How does a small protein cover a patch of aromatic and aliphatic side chains while also satisfying the charges around its edge? That is the problem posed by our target, a putative ankyrin repeat-containing domain-containing protein from Fabaceae.

Here is the target sequence, which may be a single domain: MLDDNDITLQDMNGNTAFFIAAAAGNMKIVDLMLKINPKLPIIKGAKGCAPIQYAALQGRYKMTWHLYDETIHCFEEKDWELLFFACIYTGIYGKYY

We start from this 68-residue helical minibinder: MKTTKEKVKEAAERMGITGLSDAKLDKMAADLEAFKKRSNRKPSKAELKGIAEYGSPKSKKKAKKALQ

Structure prediction before any mutation:
């Protein structure tokens, strides 16, 4: 059960409220939560994905670029590979290549 | 050590994606290899344009400057 004071709580799939908002492309909620805890983008959830990777897989290109600098500082090689795969698969890079 | 193509296959499986042709996997692997050759994981020009348009306020400013 989540309450107002525990913005990092994860559900049974590992998802935070932030992860869910990012996957839905809800920019206003994401921005509000980032002001509260700037480490939310690195908390992995469903399928072991960070919020940016799942947003990319859903084709949420605006959200993907919005979270980029907030997330990549903690990326290992495997994290980069997964983000790159998601962006290629959903055509996000096609907009900018 | 896993090949880049095997890494792409694993990413697809992890994401629940099936039905990718061998040719598509080869192309994705080649694209990932090109990405990995970039020093320090610096954003490409295409990535900078995306960040400049949709990034956070600080990231937009940084990306726009880098594009100059």

Every structure we discuss is modelled, and every effect on binding is predicted from those models rather than measured. Each candidate carries substitutions in the binder and is compared with the current lead, initially the starting design.

We begin with E47I and G50M, and the candidate ranks lower. In the lead's third helix, Glu47 lies against the target's Trp65 and hydrogen-bonds to its Tyr93, while the binder's Gly50 grazes the target's Trp65 and Tyr96. Isoleucine cannot make that bond, and methionine may crowd the rings. Both explanations are inferences, since the candidate cannot be placed reliably on the target.

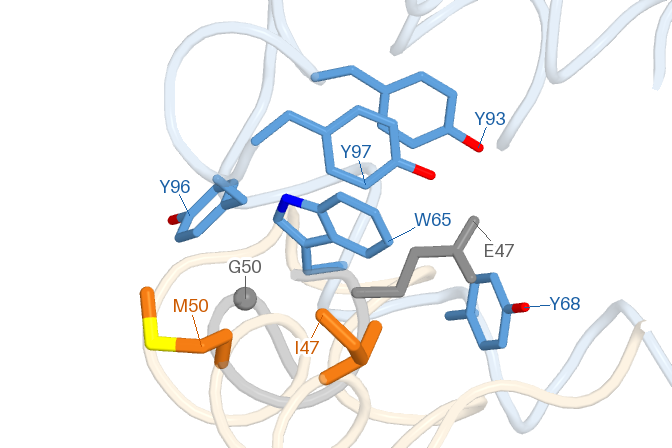
E47I and G50M overlaid on the lead's pose near target Trp65, Tyr93 and Tyr96, with old side chains gray, new ones orange and target residues blue. Dashes in these pictures mark polar contacts in a single prediction; the text counts only contacts that most of the models share.

Combining A12R, I17W and L20F gives a poorer predicted binder. All three original residues rest on the target's Phe85, and the binder's loop residues Ile17 and Leu20 also reach target Tyr89. The new arrangement is uncertain, but three larger side chains plausibly overfill this space.

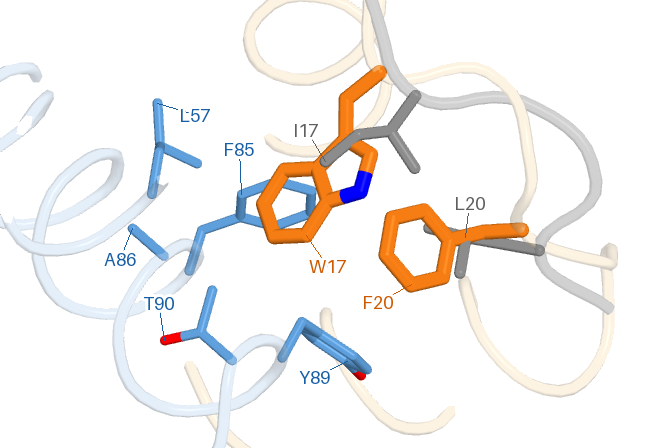
I17W and L20F beside target Phe85 and Tyr89.

With D31I and S59K, predicted affinity is lower. The binder's Asp31 sits against target Phe84 and Ile88, and its Ser59 hydrogen-bonds to target Asp69. Isoleucine beside hydrophobic groups and lysine beside an acid both sound reasonable, yet no dependable complex emerges. Losing serine's short-range bond may be part of the cost.

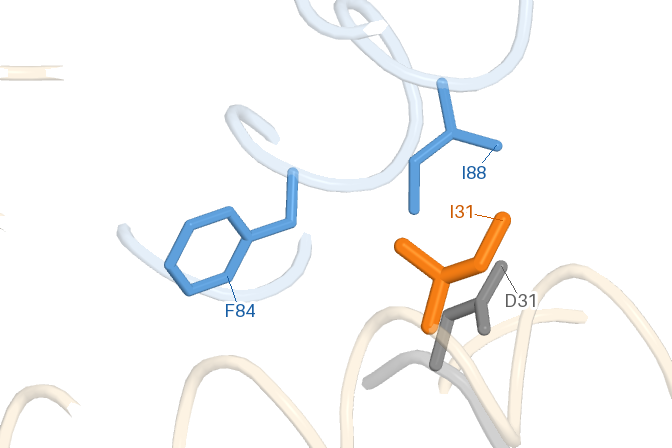
D31I beside target Phe84 and Ile88.

The set A11I, G50A and S56D is computed to be unfavorable. In the lead, Ala11 meets target Phe85, Gly50 lies near target Trp65, and Ser56 skims target His66 and Glu70. Without a trustworthy structure, we can only suspect crowding, or repulsion between the new aspartate and that glutamate.

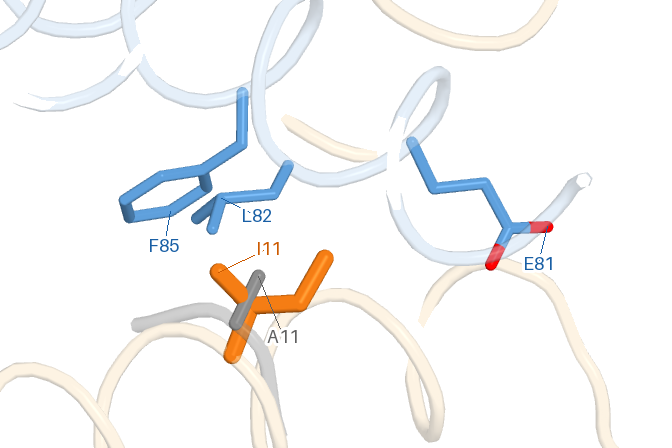
A11I among target Glu81, Leu82 and Phe85.

Next come I17L, L20T and K36Y, which together rank lower and leave the binding geometry unresolved. Tyrosine cannot replace the salt bridges from the binder's Lys36 to target Glu77 and Glu81. The loop substitutions probably also give poorer cover to the target's Phe85 and Tyr89.

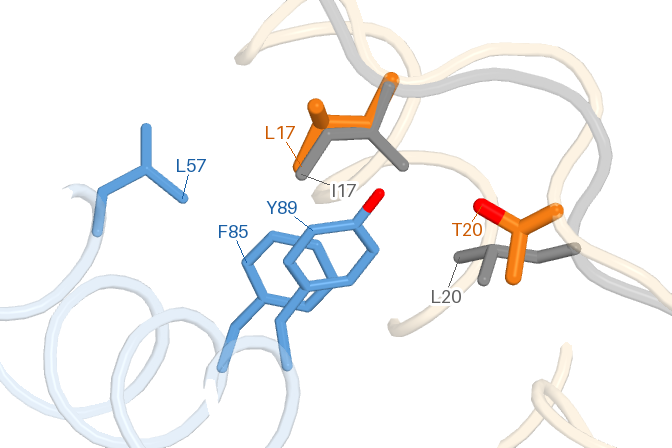
I17L and L20T near target Leu57, Phe85 and Tyr89.

A candidate carrying K7Y, R14L and K62N is a poorer predicted binder, with no convincing placement. In the lead's first helix, Lys7 pairs with target Glu81, and Arg14 hydrogen-bonds to the backbone of target Lys47. Neither replacement can reproduce its predecessor's interaction, which may matter more than changing the binder's Lys62, a residue without a regular partner.

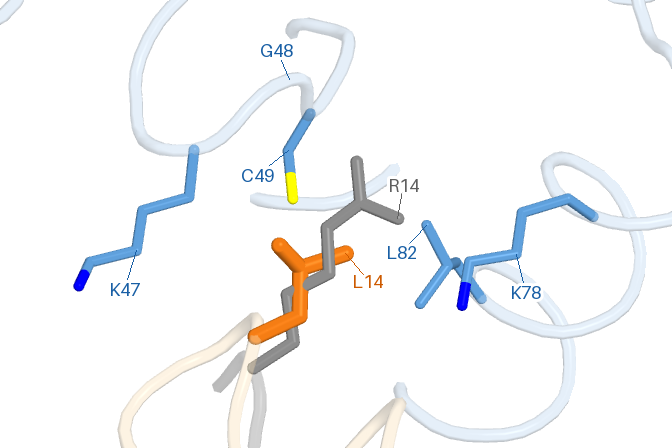
R14L near target Lys47, Gly48 and Leu82.

With F35Y, R41S and Y54S, predicted affinity is about the same. The binder's Tyr54 lies across target Tyr61, Lys62 and Trp65, whereas serine only brushes target Gly91 and Ile92 in a shifted pose. Its Tyr35 keeps target Phe84 but loses Trp80, its Ser41 stays unengaged, and its Glu47 loses its partners. New contacts may compensate, with binder Lys27 and Met28 reaching target Tyr93 and binder Lys42 reaching target Trp80. The current lead stays.

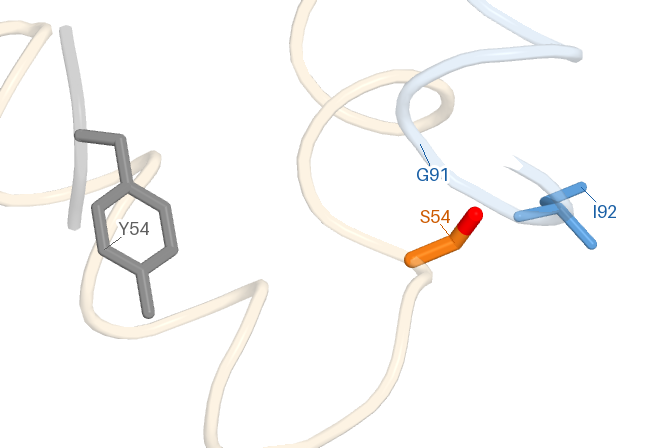
Y54S near target Gly91 and Ile92, with the old binder overlaid on the candidate's pose.

The pair L20A and E53Q ranks lower. The binder's Glu53 hardly reaches target Tyr96, while its Leu20 covers target Phe85 and Tyr89. Trimming that leucine seems the likelier cost, although the model is too uncertain to show it.

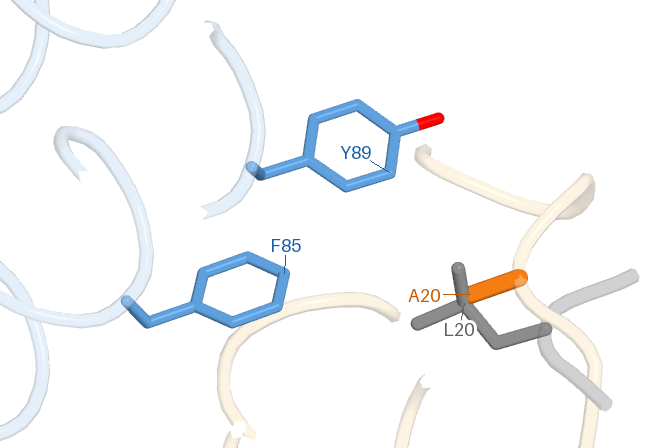
L20A beside target Phe85 and Tyr89.

For M15K, D31N and G50N, predicted affinity is lower. The binder's Met15 nestles among target Cys49, Leu57, Leu82 and Phe85, where lysine would bring a charge into greasy surroundings. That is a plausible penalty, but we have no reliable structure and cannot separate it from the effects of the asparagines near target Phe84 and Trp65.

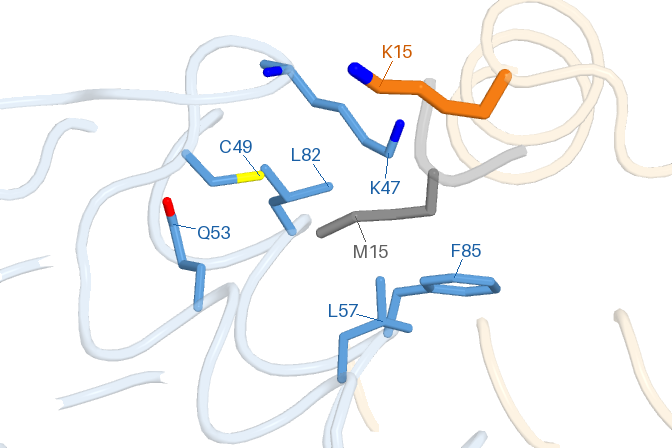
M15K overlaid on the lead's pose among target Cys49, Leu57, Leu82 and Phe85.

Now take M28Y and S56T: the modelled interface improves. In the binder's second helix, Tyr28 retains methionine's contacts with target Phe85, Ile88 and Tyr89, offering them a broad, rigid ring. The binder's Thr56 settles against target His66 and Glu70, which serine only skimmed, although its Leu20 loses target Tyr89. Either substitution could be improving the fit, and both go into the new lead.

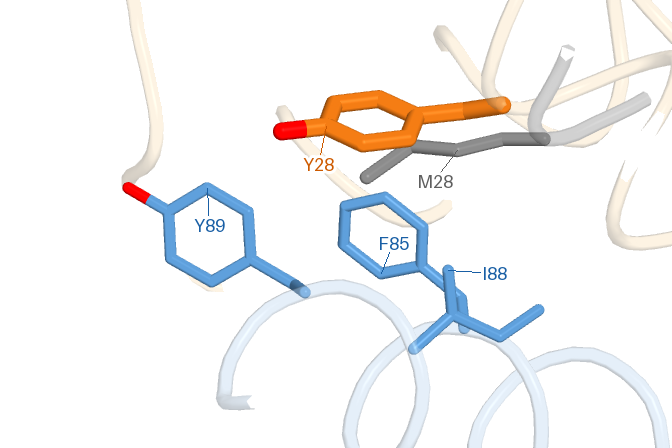
M28Y against target Phe85, Ile88 and Tyr89.

On that background, K36D and A46E make a far poorer predicted binder. The lead's Lys36 forms salt bridges with target Glu77 and Glu81, so aspartate probably turns attraction into repulsion. Glutamate also adds bulk and charge where the binder's Ala46 touches target Tyr97. No clear binding mode survives.

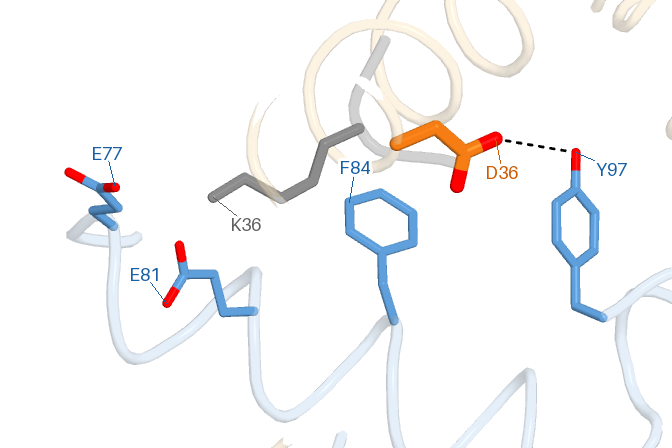
K36D near target Glu77, Glu81 and Phe84.

With R14Y and I17L, the modelled interface deteriorates. The binder's Arg14 hydrogen-bonds to the target backbone at Lys47 and Gly48 and leans on target Leu82, whereas tyrosine merely grazes that lysine. The binder's Leu17 keeps the same aromatic partners as isoleucine, so suspicion falls mainly on the lost hydrogen bonds.

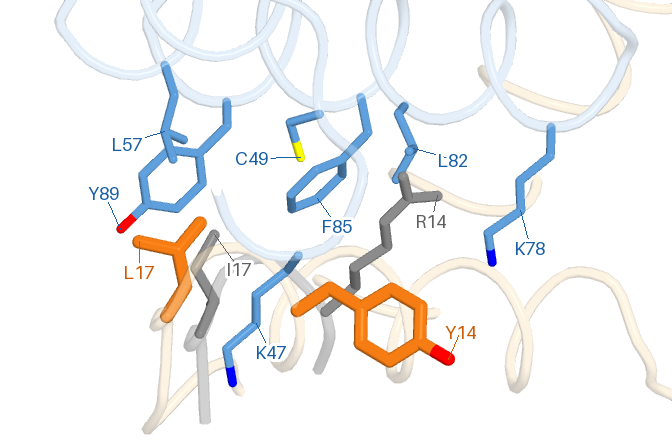
R14Y and I17L with target Lys47, Leu82, Phe85 and Tyr89.

The candidate with R14Q and G50N ranks higher. The binder's Gln14 gives up target Gly48 but keeps the bond to target Lys47 and the contact with Leu82, without holding a positive charge near target Lys44. Its Asn50 adds a hydrogen bond to target Tyr61 and rests on Trp65. Nearby packing is both gained and lost. Neutral amides seem to suit these sites, and both join the current lead. Notice that G50N also appeared in a losing combination, where its companions may have masked a benefit.

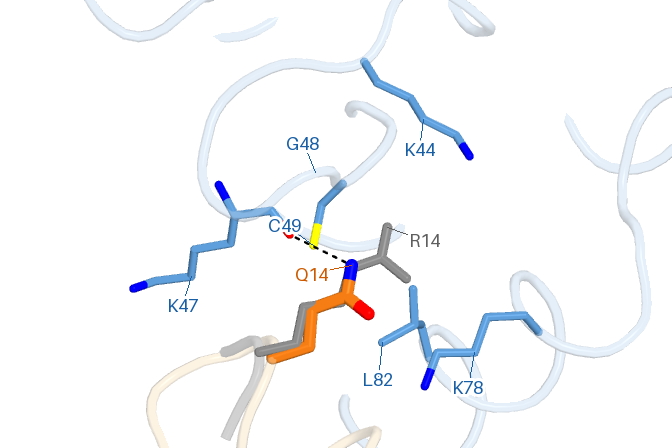
R14Q near target Lys44, Lys47, Gly48 and Leu82.

Introducing R38K and N50L is computed to be strongly unfavorable. The binder's Leu50 touches target Trp65 and Tyr96 but cannot hydrogen-bond to Tyr61. Binder position 38 goes only from no lasting contact to a glancing one with target Tyr97. The lost bond is therefore the likelier cause, a reminder that aromatic surroundings can still call for a polar partner.

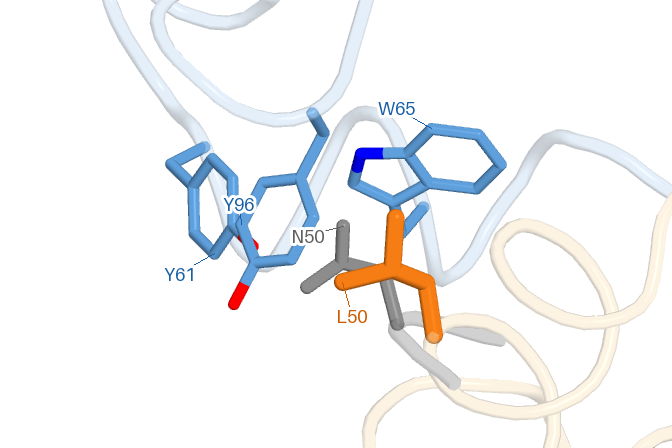
N50L among target Tyr61, Trp65 and Tyr96.

Predicted affinity is much lower with M15A, D31I and L32F. The lead's Met15 reaches target Cys49, Gln53, Leu57, Leu82, Phe85 and Ala86, and alanine would leave much of that pocket empty. The other substitutions both alter packing against target Phe84. With no credible model of this complex, we cannot divide the blame.

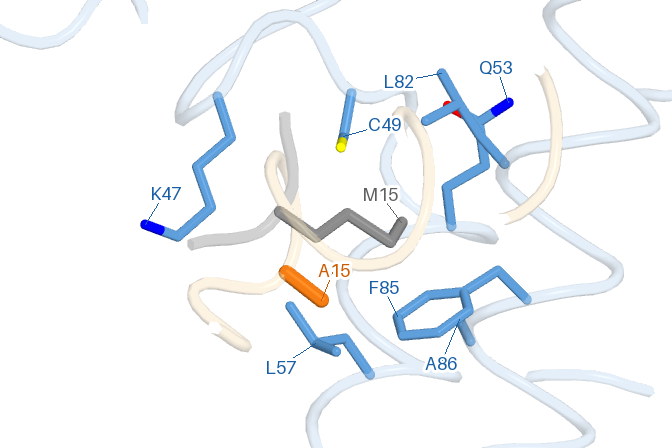
M15A overlaid on the lead's pose among target Cys49, Gln53, Leu57, Leu82 and Phe85.

Together, I17V, R41Y and K62R give a better predicted binder. The binder's Val17 preserves contact with target Phe85 and Tyr89, and its Leu20 regains that tyrosine. Where arginine had no stable partner, the binder's Tyr41 hydrogen-bonds to target Glu77 and lies against Trp80. Its Arg62 forms a salt bridge with target Asp69, which lysine scarcely reached. Each may contribute, and all three are kept.

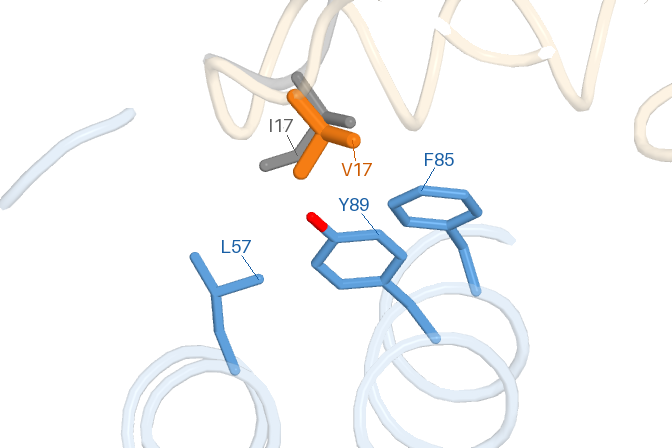
I17V near target Leu57, Phe85 and Tyr89.

That candidate is the best overall. It carries R14Q, I17V, M28Y, R41Y, G50N, S56T and K62R, ranks far above the start, and has a confidently modelled interface.

Its sequence is: MKTTKEKVKEAAEQMGVTGLSDAKLDKYAADLEAFKKRSNYKPSKAELKNIAEYGTPKSKKRAKKALQ

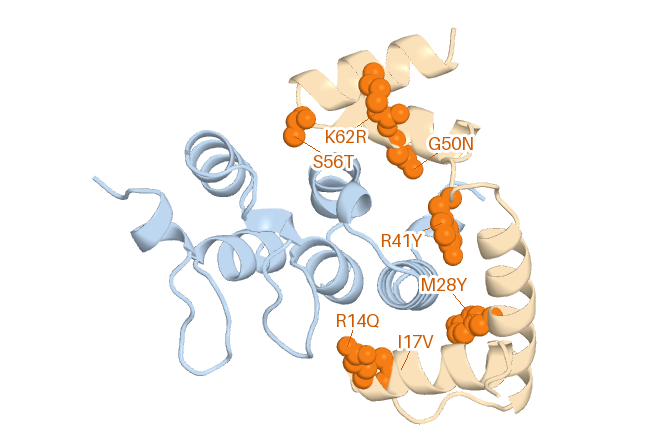
The final complex, with the target pale blue, the binder pale orange and side chains that differ from the start as orange spheres.

So what does this target want? Because the substitutions came in groups, individual preferences remain inferences. The predictions favor close hydrophobic cover around the target's Phe85, supplied by the binder's Met15, small residues at 11 and 12, valine or isoleucine at 17, Leu20 and Tyr28. The binder's Leu32 and Phe35 extend that cover over target Phe84.

Around this center, they favor matched polar groups on the binder. Neutral amides at 14 and 50 meet the target's Lys47 backbone and Tyr61. Positive side chains at 36 and 62 face the target's Glu77, Glu81 and Asp69, while hydroxyls at 41, 56 and 59 hydrogen-bond along the same acidic rim. They disfavor overfilling or hollowing out the hydrophobic center, burying a charge in it, placing acids opposite the target's glutamates, and trading the hydrogen bonds at binder positions 14 and 50 for hydrophobic bulk.